The target is an HTH cro/C1-type domain-containing protein.

Target sequence: MTYTIELLNMVKAKYDLASDYQLSKKLGVSTSRVSNWMKEKSSMDWDMAFQVADLLGMDDQKVVYGLLEDKYENPRLINVLSEGRTA

Starting nanobody, numbered sequentially rather than by an antibody scheme: QVQLVETGGGLVQPGGSLRLSCTASGYTSSPSSLNWVRQAPGKGLEWLSGIFRARGKIYYVDSVKGRFTISRDNAKNTLYLQMNSLQPDDTAVYFCAREDTYDDGITYVYWGQGTQVTVSS

A model of the two together, with the target as the first chain:
Amino acid sequence: MTYTIELLNMVKAKYDLASDYQLSKKLGVSTSRVSNWMKEKSSMDWDMAFQVADLLGMDDQKVVYGLLEDKYENPRLINVLSEGRTA
Amino acid sequence: QVQLVETGGGLVQPGGSLRLSCTASGYTSSPSSLNWVRQAPGKGLEWLSGIFRARGKIYYVDSVKGRFTISRDNAKNTLYLQMNSLQPDDTAVYFCAREDTYDDGITYVYWGQGTQVTVSS
């Protein structure tokens, strides 16, 4: 499970959101963005990460460090499939 | 396709300074983040610093705060890392990384080939 999904589950728990649809409305993003995050097709973007940090009362730096593994230590979670260039 | 090329690496003595550059070509949109990452011999990747479009924020890992400064020149599509007070354990290959985020939340991360920094007497 990615750190992206951990953060999203924490938001769902904090605001008693029963569905990914309700989560998308809480975050003000499309349902496809939430779906891609939950399916591990992408990691949470930085704009949303900082908004989630505010919602959860978390330190911005802690959220940044947590998302590093989604983005750089596990490159399969970063969507580079359309580029066709993996090391 | 975005291509990233790092330059500015080299050999320096402990306490020395270097400025790394990362020039982007082939694509001109505004990235969601611009980052410096390093890999020391036999170790994993260590993220050092990033400029995030969201909120205009800049962050550093604790080990480089006060010694390294990230900056950019939009006119030249160039990201910089000013490295001061370099020590032997800063020896690594330094990569720039660029994140673009598109519709439906899909994120692309582009890497340069890296530039070697060696800090040794």
């Amino acid at each position: 499970m990615t750190y992206t999904i951990e953060l999203l589950n924490m938001v769902k728990a904090k605001y008693d959101l029963a569905s990914d649809y309700q989560l998308s409305k809480k975050l003000g993003v499309s349902t496809s963005r939430v779906s891609n995050w939950m399916k591990e097709k992408s990691s949470m973007d930085w704009d949303m990460a900082f908004q989630v940090a505010d919602l959860l009362g978390m330190d911005d730096q802690k959220v940044v460090y947590g998302l590093l593994e989604d983005k750089y230590e596990n490159p399969r979670l970063i969507n580079v499939l359309s580029e066709g260039r993996t090391a | 396709q975005v291509q990233l090329v790092e330059t500015g690496g080299g050999l320096v003595q402990p306490g020395g300074s270097l400025r790394l550059s990362c020039t982007a070509s082939g694509y001109t949109s505004s990235p969601s983040s611009l980052n410096w990452v390093r890999q020391a011999p036999g170790k994993g990747l260590e993220w050092l610093s990033g400029i995030f479009r969201a909120r205009g924020k800049i962050y550093y890992v604790d080990s480089v705060k006060g010694r390294f400064t990230i900056s950019r020149d939009n006119a030249k599509n160039t990201l910089y890392l000013q490295m001061n007070s370099l020590q032997p354990d800063d020896t690594a290959v330094y990569f720039c990384a660029r994140e673009d985020t598109y519709d439906d939340g899909i994120t692309y991360v582009y890497w340069g080939q890296g530039t070697q920094v060696t800090v040794s007497s």

None of these binders has been made or tested; the structures and the effects on binding are all computed.

The F52M/A54S/I106L mutant is predicted to bind more strongly than the starting design. In the binder's CDR2, Met52 keeps the old ring's contacts with target Trp46 and Phe50 and adds Asp47, to which Ser54 now hydrogen-bonds where alanine only packed. In CDR3, Leu106 settles against target Asn36 and Lys41, whereas isoleucine merely grazed the surface. The pose also shifts, and no substitution can be singled out. This mutant becomes the incumbent, the design on which further changes are made.

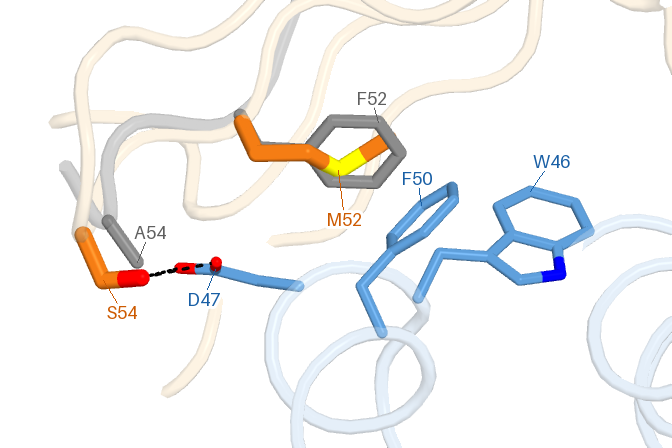
F52M and A54S by target Trp46, Asp47 and Phe50, with the old binder laid onto the new pose (old side chains gray, new orange, target blue). In every panel, a dashed line is a polar contact in that particular model; the text counts only contacts that most of the models share.

Looking at E99Y/Y102E/L106Q/V109M, the predicted verdict is strongly unfavorable, and the incumbent stays. The mutant cannot be placed reliably, so only the old contacts offer clues. Binder Glu99 lies against target Asp45 and Trp46, hydrogen-bonds to the Trp46 backbone and forms a salt bridge with Lys71, which tyrosine cannot reproduce. The packing of binder Leu106 and Val109 may suffer too.

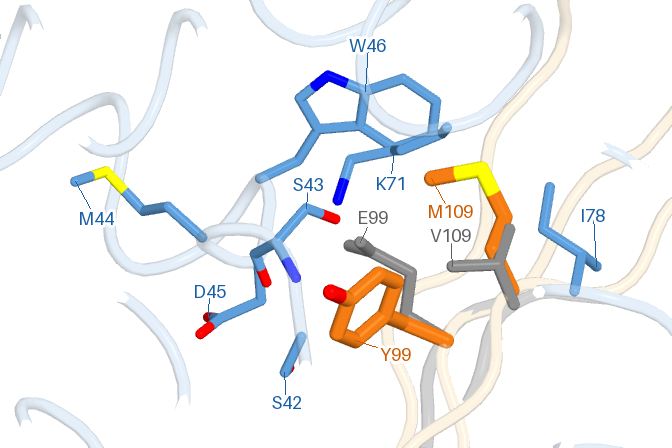
E99Y and V109M laid onto the earlier pose, near target Asp45, Trp46, Lys71 and Ile78.

S33R/R55K/Y59N is flagged for a large predicted loss of affinity and is dropped, with no trustworthy model of its complex. It removes the binder's Tyr59 ring from target Phe50 and puts a long, charged arginine where CDR1 Ser33 just brushed target Trp46. Either could be costly; the exchange at 55, marginal to target Asp54, looks milder.

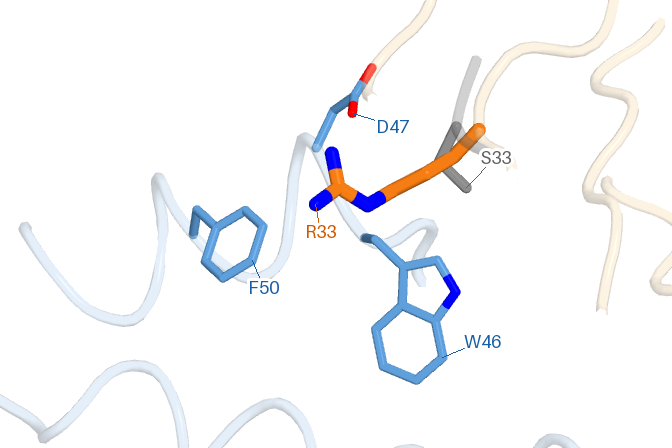
S33R beside target Trp46, Asp47 and Phe50.

For R53K/E99Y/Y110N, the modelled interface binds far worse, and the incumbent is kept. No convincing pose emerges. The binder again gives up the Glu99 carboxylate that pairs with target Lys71, this time along with the Tyr110 ring that rests on target Ser82. Suspicion falls on the recurring E99Y, though neither mutant isolates it.

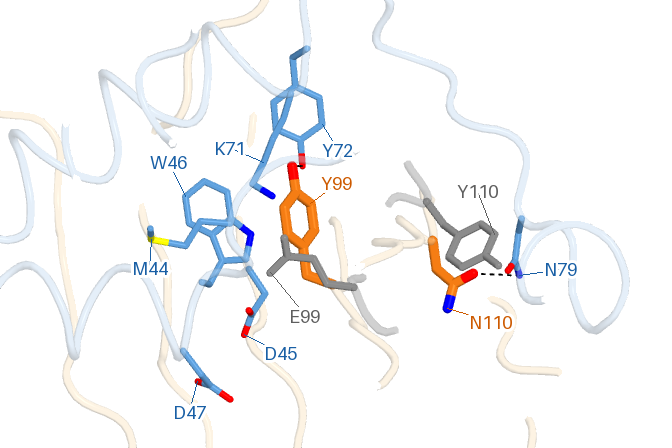
E99Y and Y110N near target Trp46, Lys71, Tyr72 and Asn79.

The computed verdict on R53W/Y108R is that it is inconsequential, so neither substitution is kept. Binder residue 53 only skims target Asp47, whether arginine or tryptophan. Arg108 leans on target Leu81 as tyrosine did, plausibly through its aliphatic stem, and binder Tyr110 leaves target Ser82 without evident cost.

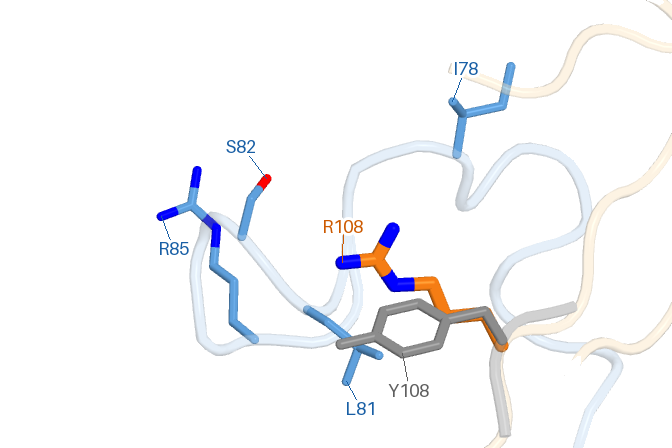
Y108R near target Ile78, Leu81, Ser82 and Arg85.

Against the target, S54N/Y110H is expected to perform on a par with the incumbent, which stays. Binder Asn54 retains the backbone hydrogen bond to target Asp47 but lacks the one made by the serine hydroxyl, and His110 does not hold on to target Ser82. Neither side-chain contact seems to count for much.

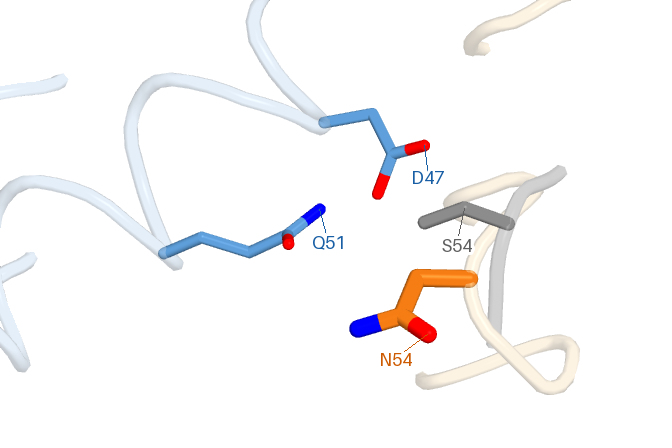
S54N beside target Asp47 and Gln51.

The binder with Y102L/Y108N/V109A is predicted to be weaker than the incumbent and is set aside. Its Asn108 and the backbone of Ala109 gain hydrogen bonds to target Asn79, while Leu102 hardly reaches target Arg33. However, alanine gives up valine's packing on target Lys71 and Ile78, and contacts elsewhere with Trp46, Leu68 and Asn36 lapse. The added polar contacts apparently do not repay these losses.

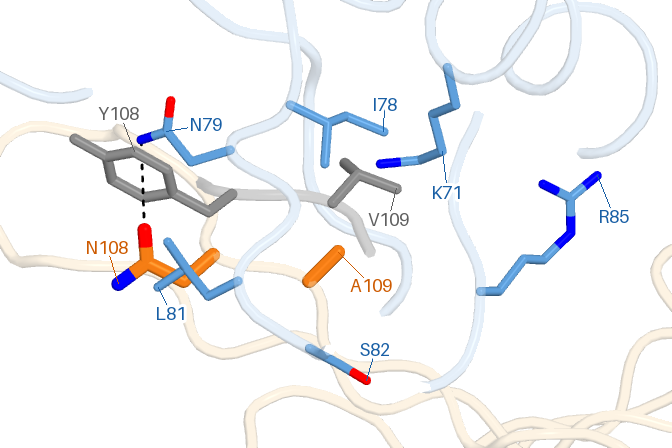
V109A and Y108N near target Lys71, Ile78, Asn79 and Leu81.

For N35G/R55N, the binding prediction is unfavorable, and the incumbent stands. Glycine removes the CDR1 side chain that lay against target Trp46, and Asn55 loses arginine's faint contact with target Asp54. Binder Arg53 also ends up close to target Arg33. Poorer packing and charge repulsion could both contribute.

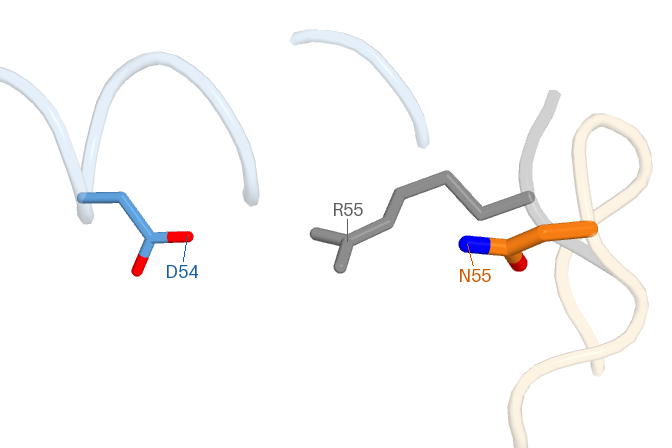
R55N with target Asp54.

E99W draws a flag for a large computed drop in affinity and is discarded. The complex can no longer be modelled with confidence, and here one substitution is responsible. A bulky, neutral indole cannot replace the binder's salt bridge to target Lys71 or accept a hydrogen bond from the Trp46 backbone as glutamate can. Lost polar contacts and crowding are both plausible causes.

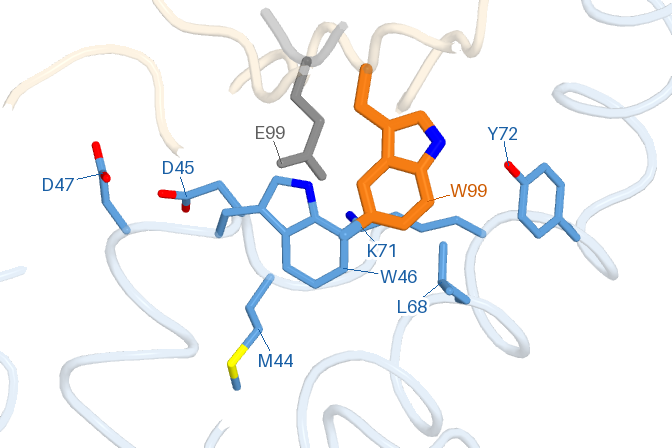
E99W among target Asp45, Trp46, Leu68, Lys71 and Tyr72.

With E99F/T101N/T107N, the interface is predicted to bind far worse, and nothing is carried forward. There is no dependable pose to inspect. In the incumbent, Thr101 only brushes target Arg33 and Asp45, and Thr107 bonds to target Ser42 through its backbone, so the loss of Glu99 is the likeliest explanation.

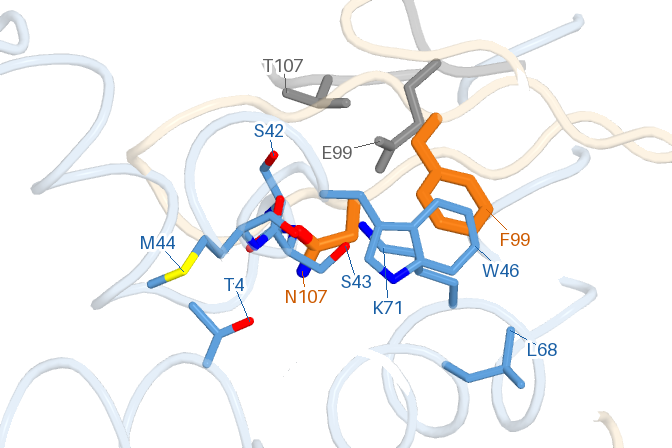
E99F and T107N laid onto the earlier pose, near target Ser42, Trp46 and Lys71.

The predicted verdict on R53H/T107N is one of little consequence, and the incumbent remains. Binder His53 is as marginal to target Asp47 as arginine was. Asn107 hydrogen-bonds to target Trp37, Ser42 and the Ser43 backbone, where threonine bonded only to Ser42, but binder Glu99 loses its packing on target Trp46. The new bonds may simply replace ones these groups would make with water.

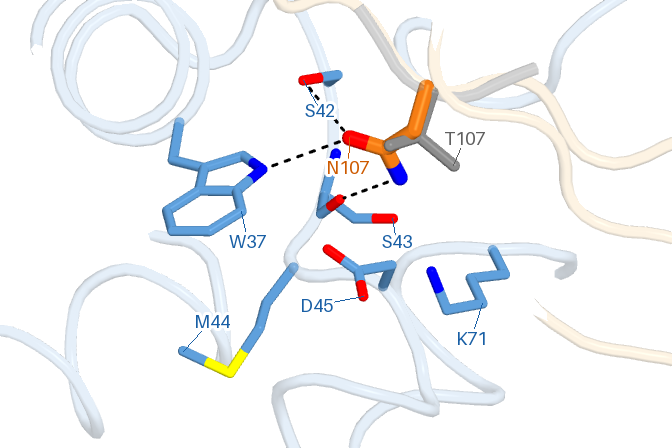
T107N near target Trp37, Ser42 and Ser43.

Against the target, R53T/Y108F is expected to perform worse than the incumbent and is not kept. Binder Thr53 makes no lasting contact, and Phe108 only skims target Val80 and Leu81, where tyrosine sat against Leu81. The binder also moves, losing the backbone hydrogen bond from its Ser54 to target Asp47 and the packing of its Val37 on target Leu68. The cost may lie in this wider loosening.

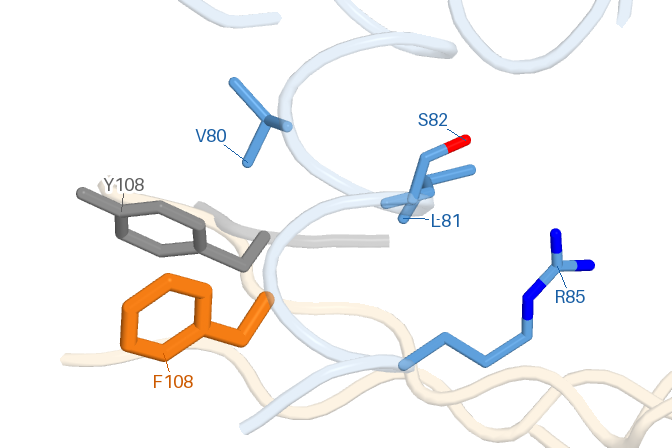
Y108F near target Val80, Leu81, Ser82 and Arg85.

The binder with Y108K/V109I is predicted to be stronger than the incumbent and replaces it. Valine at 109 lay on target Lys71 and Ile78; isoleucine, one carbon larger, keeps Lys71 and reaches Trp46 instead. Binder Lys108 gives up tyrosine's contact with target Leu81 and finds no stable substitute. Hydrophobic packing at 109 is therefore the more plausible source of the gain, though the two substitutions are not tried separately.

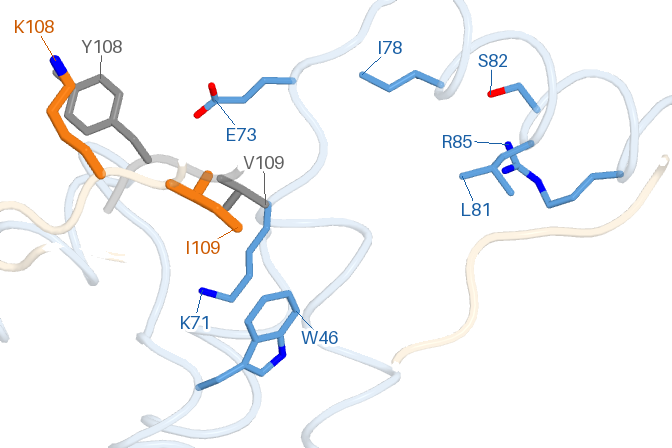
V109I and Y108K near target Trp46, Lys71, Ile78 and Leu81.

Looking at T101I, the computed verdict is favorable, and this mutant becomes the incumbent. Both threonine and isoleucine at this CDR3 position rest against target Arg33, but isoleucine offers more nonpolar surface, which probably suits the aliphatic part of the arginine. Binder Thr107 also gains packing against target Asp45. Here the improvement belongs to a single substitution.

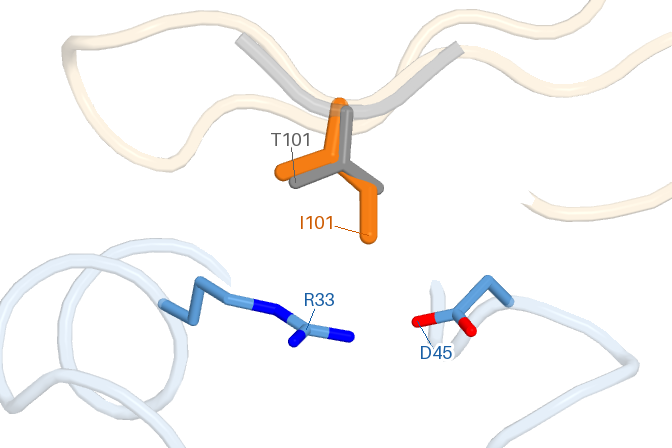
T101I beside target Arg33 and Asp45.

S29D/L34Y/R53E/Y102S is flagged for a predicted gain in affinity, and all four substitutions pass into the incumbent. Binder positions 29, 34 and 102 have no persistent target contact before or after. Arg53 sat close to the like charge of target Arg33; Glu53 removes that pairing and makes a backbone hydrogen bond to target Asp47. Relief of repulsion is an attractive reading, but the pose changes, bringing binder Tyr59 onto target Asp60 and Ile101 onto target Asp45, and the other substitutions may act indirectly.

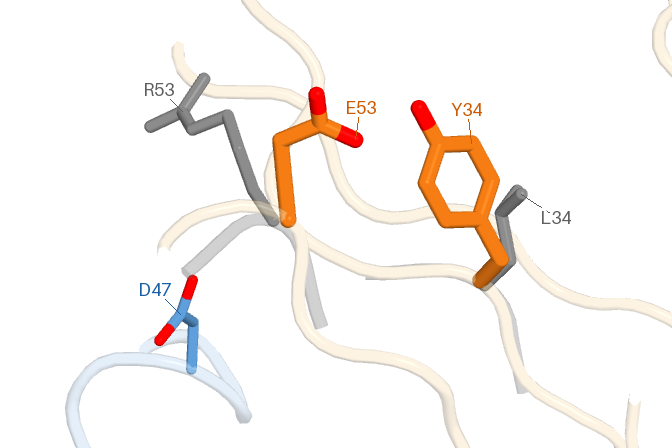
R53E and L34Y with target Asp47.

For E99I/I109R, the modelled interface binds far worse, so the incumbent holds. No reliable arrangement of the complex is found. Isoleucine cannot supply the polar contacts that binder Glu99 makes with target Trp46 and Lys71. Arginine at 109 may compound this by placing a positive charge near that same lysine, which Ile109 lightly touched.

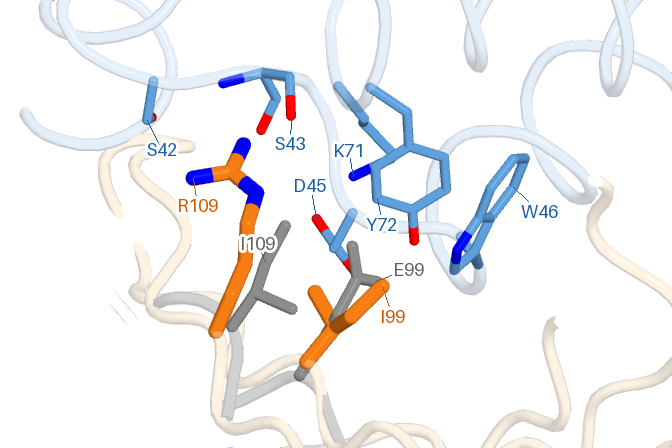
E99I and I109R laid onto the earlier pose, near target Asp45, Trp46, Lys71 and Tyr72.

The computed verdict on K57Y/G105L is strongly detrimental, and the mutant is dropped. Binder Lys57 scarcely met target Asp54, whereas Tyr57 lies against Phe50, Asp60 and Val64. Leu105 meets target Arg33 but loses glycine's backbone hydrogen bond to Asn36. The binder shifts, taking its framework Leu45 off target Tyr72 and its Trp47 off target Trp46. CDR3 may need glycine's flexibility, but the mix of gained and lost contacts does not clearly explain so large a drop.

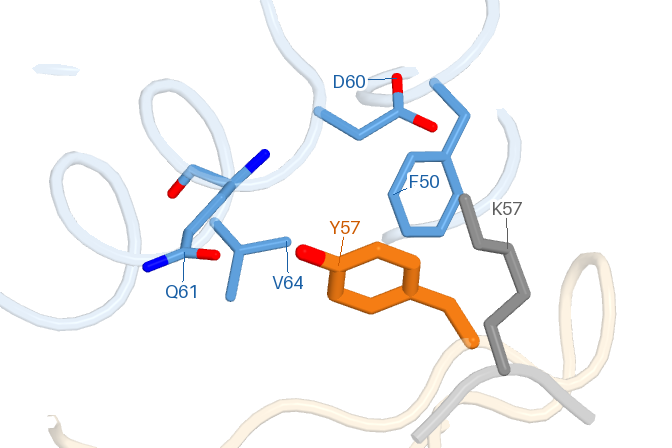
K57Y near target Phe50, Asp60, Gln61 and Val64, with the old binder laid onto the new pose.

Against the target, S32R/I101T is expected to do worse than the incumbent, which is retained. In CDR1, Arg32 exchanges serine's hydrogen bond to target Asp45 for packing and brings a positive charge close to target Arg33. Binder Thr101 keeps its contact with Arg33 but loses Asp45, undoing a substitution that helped on its own. Both changes may contribute, and the pose moves as well.

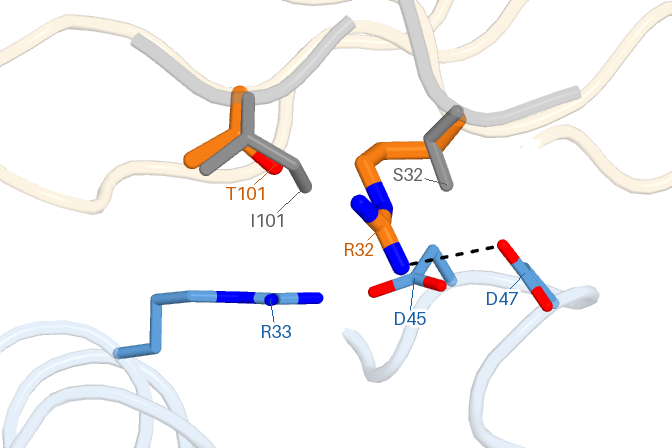
S32R and I101T near target Arg33, Asp45 and Asp47.

The binder with P31S/S54R is predicted to be stronger than the incumbent and takes its place. Neither new residue holds a steady contact with the target, and the hydrogen bonds from Ser54 to target Asp47 and Gln51 disappear. Instead, neighboring binder Arg55 forms a salt bridge with Asp47 and a hydrogen bond to its backbone, while framework Leu45 gains target Arg85. The benefit appears indirect, perhaps through a rearrangement of CDR2, and cannot be assigned to either substitution.

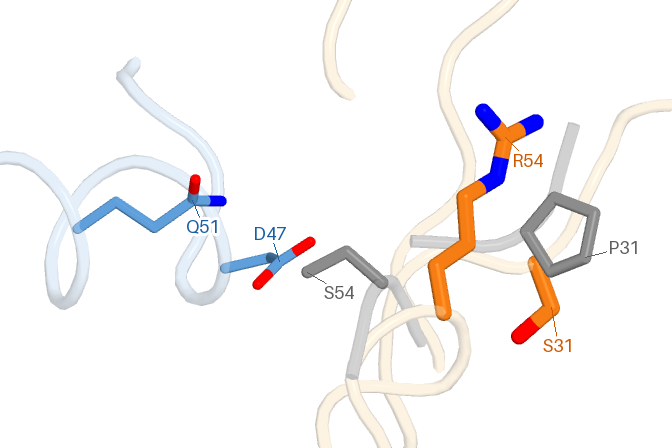
S54R and P31S with target Asp47 and Gln51.

This last mutant is the best design overall and is predicted to bind far better than the starting nanobody. It carries S29D/P31S/L34Y/F52M/R53E/A54R/T101I/Y102S/I106L/Y108K/V109I.

Final sequence: QVQLVETGGGLVQPGGSLRLSCTASGYTDSSSSYNWVRQAPGKGLEWLSGIMERRGKIYYVDSVKGRFTISRDNAKNTLYLQMNSLQPDDTAVYFCAREDISDDGLTKIYWGQGTQVTVSS

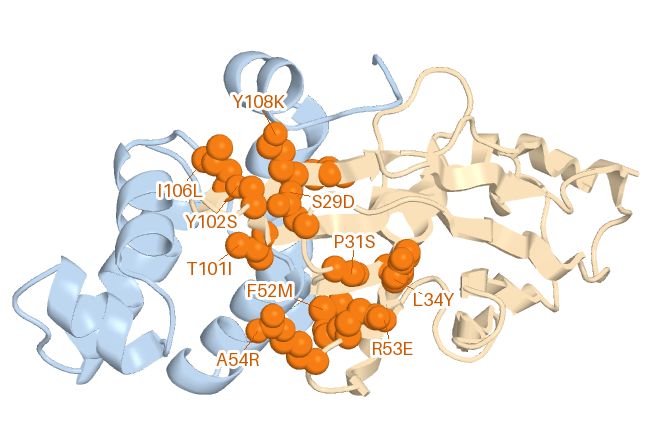
The whole final complex, with the target pale blue, the binder pale orange and side chains that differ from the start as orange spheres.

The predictions favor, most clearly, a glutamate at binder position 99, where it pairs with target Lys71 and hydrogen-bonds to the Trp46 backbone. Every mutant with an aromatic or aliphatic residue there fares far worse, although only tryptophan is tried alone. Around this polar anchor, the favored design covers the target's aromatic residues with large, mostly nonpolar side chains. Binder Trp47 and Met52 lie on target Trp46 and Phe50, binder Tyr59 also meets Phe50, and framework Val37, Leu45 and Trp111 lie on target Tyr72. Those framework positions are never varied, so their importance is inferred from contacts.

In CDR3, the predictions prefer isoleucine to threonine at 101, against target Arg33 and Asp45. Leucine at 106 and isoleucine at 109 also arrive in improved mutants, though with other substitutions. Much of this loop holds on through its backbone: Asp104 and Gly105 to target Asn36, Thr107 to target Ser42, and Ile109 to target Leu81 and Glu83. In CDR2, the favored design has Arg55 paired with target Asp47.

Beyond keeping Glu99, the predictions argue against positive charge close to target Arg33, as can occur at binder positions 32 and 53. More tentatively, since these changes come in combinations, they disfavor trimming binder Asn35, Tyr59 or the aliphatic side chain at 109, and adding bulk at 33, 57 or 105. Extra hydrogen bonds or packing bring no dependable predicted gain when established contacts are lost in exchange.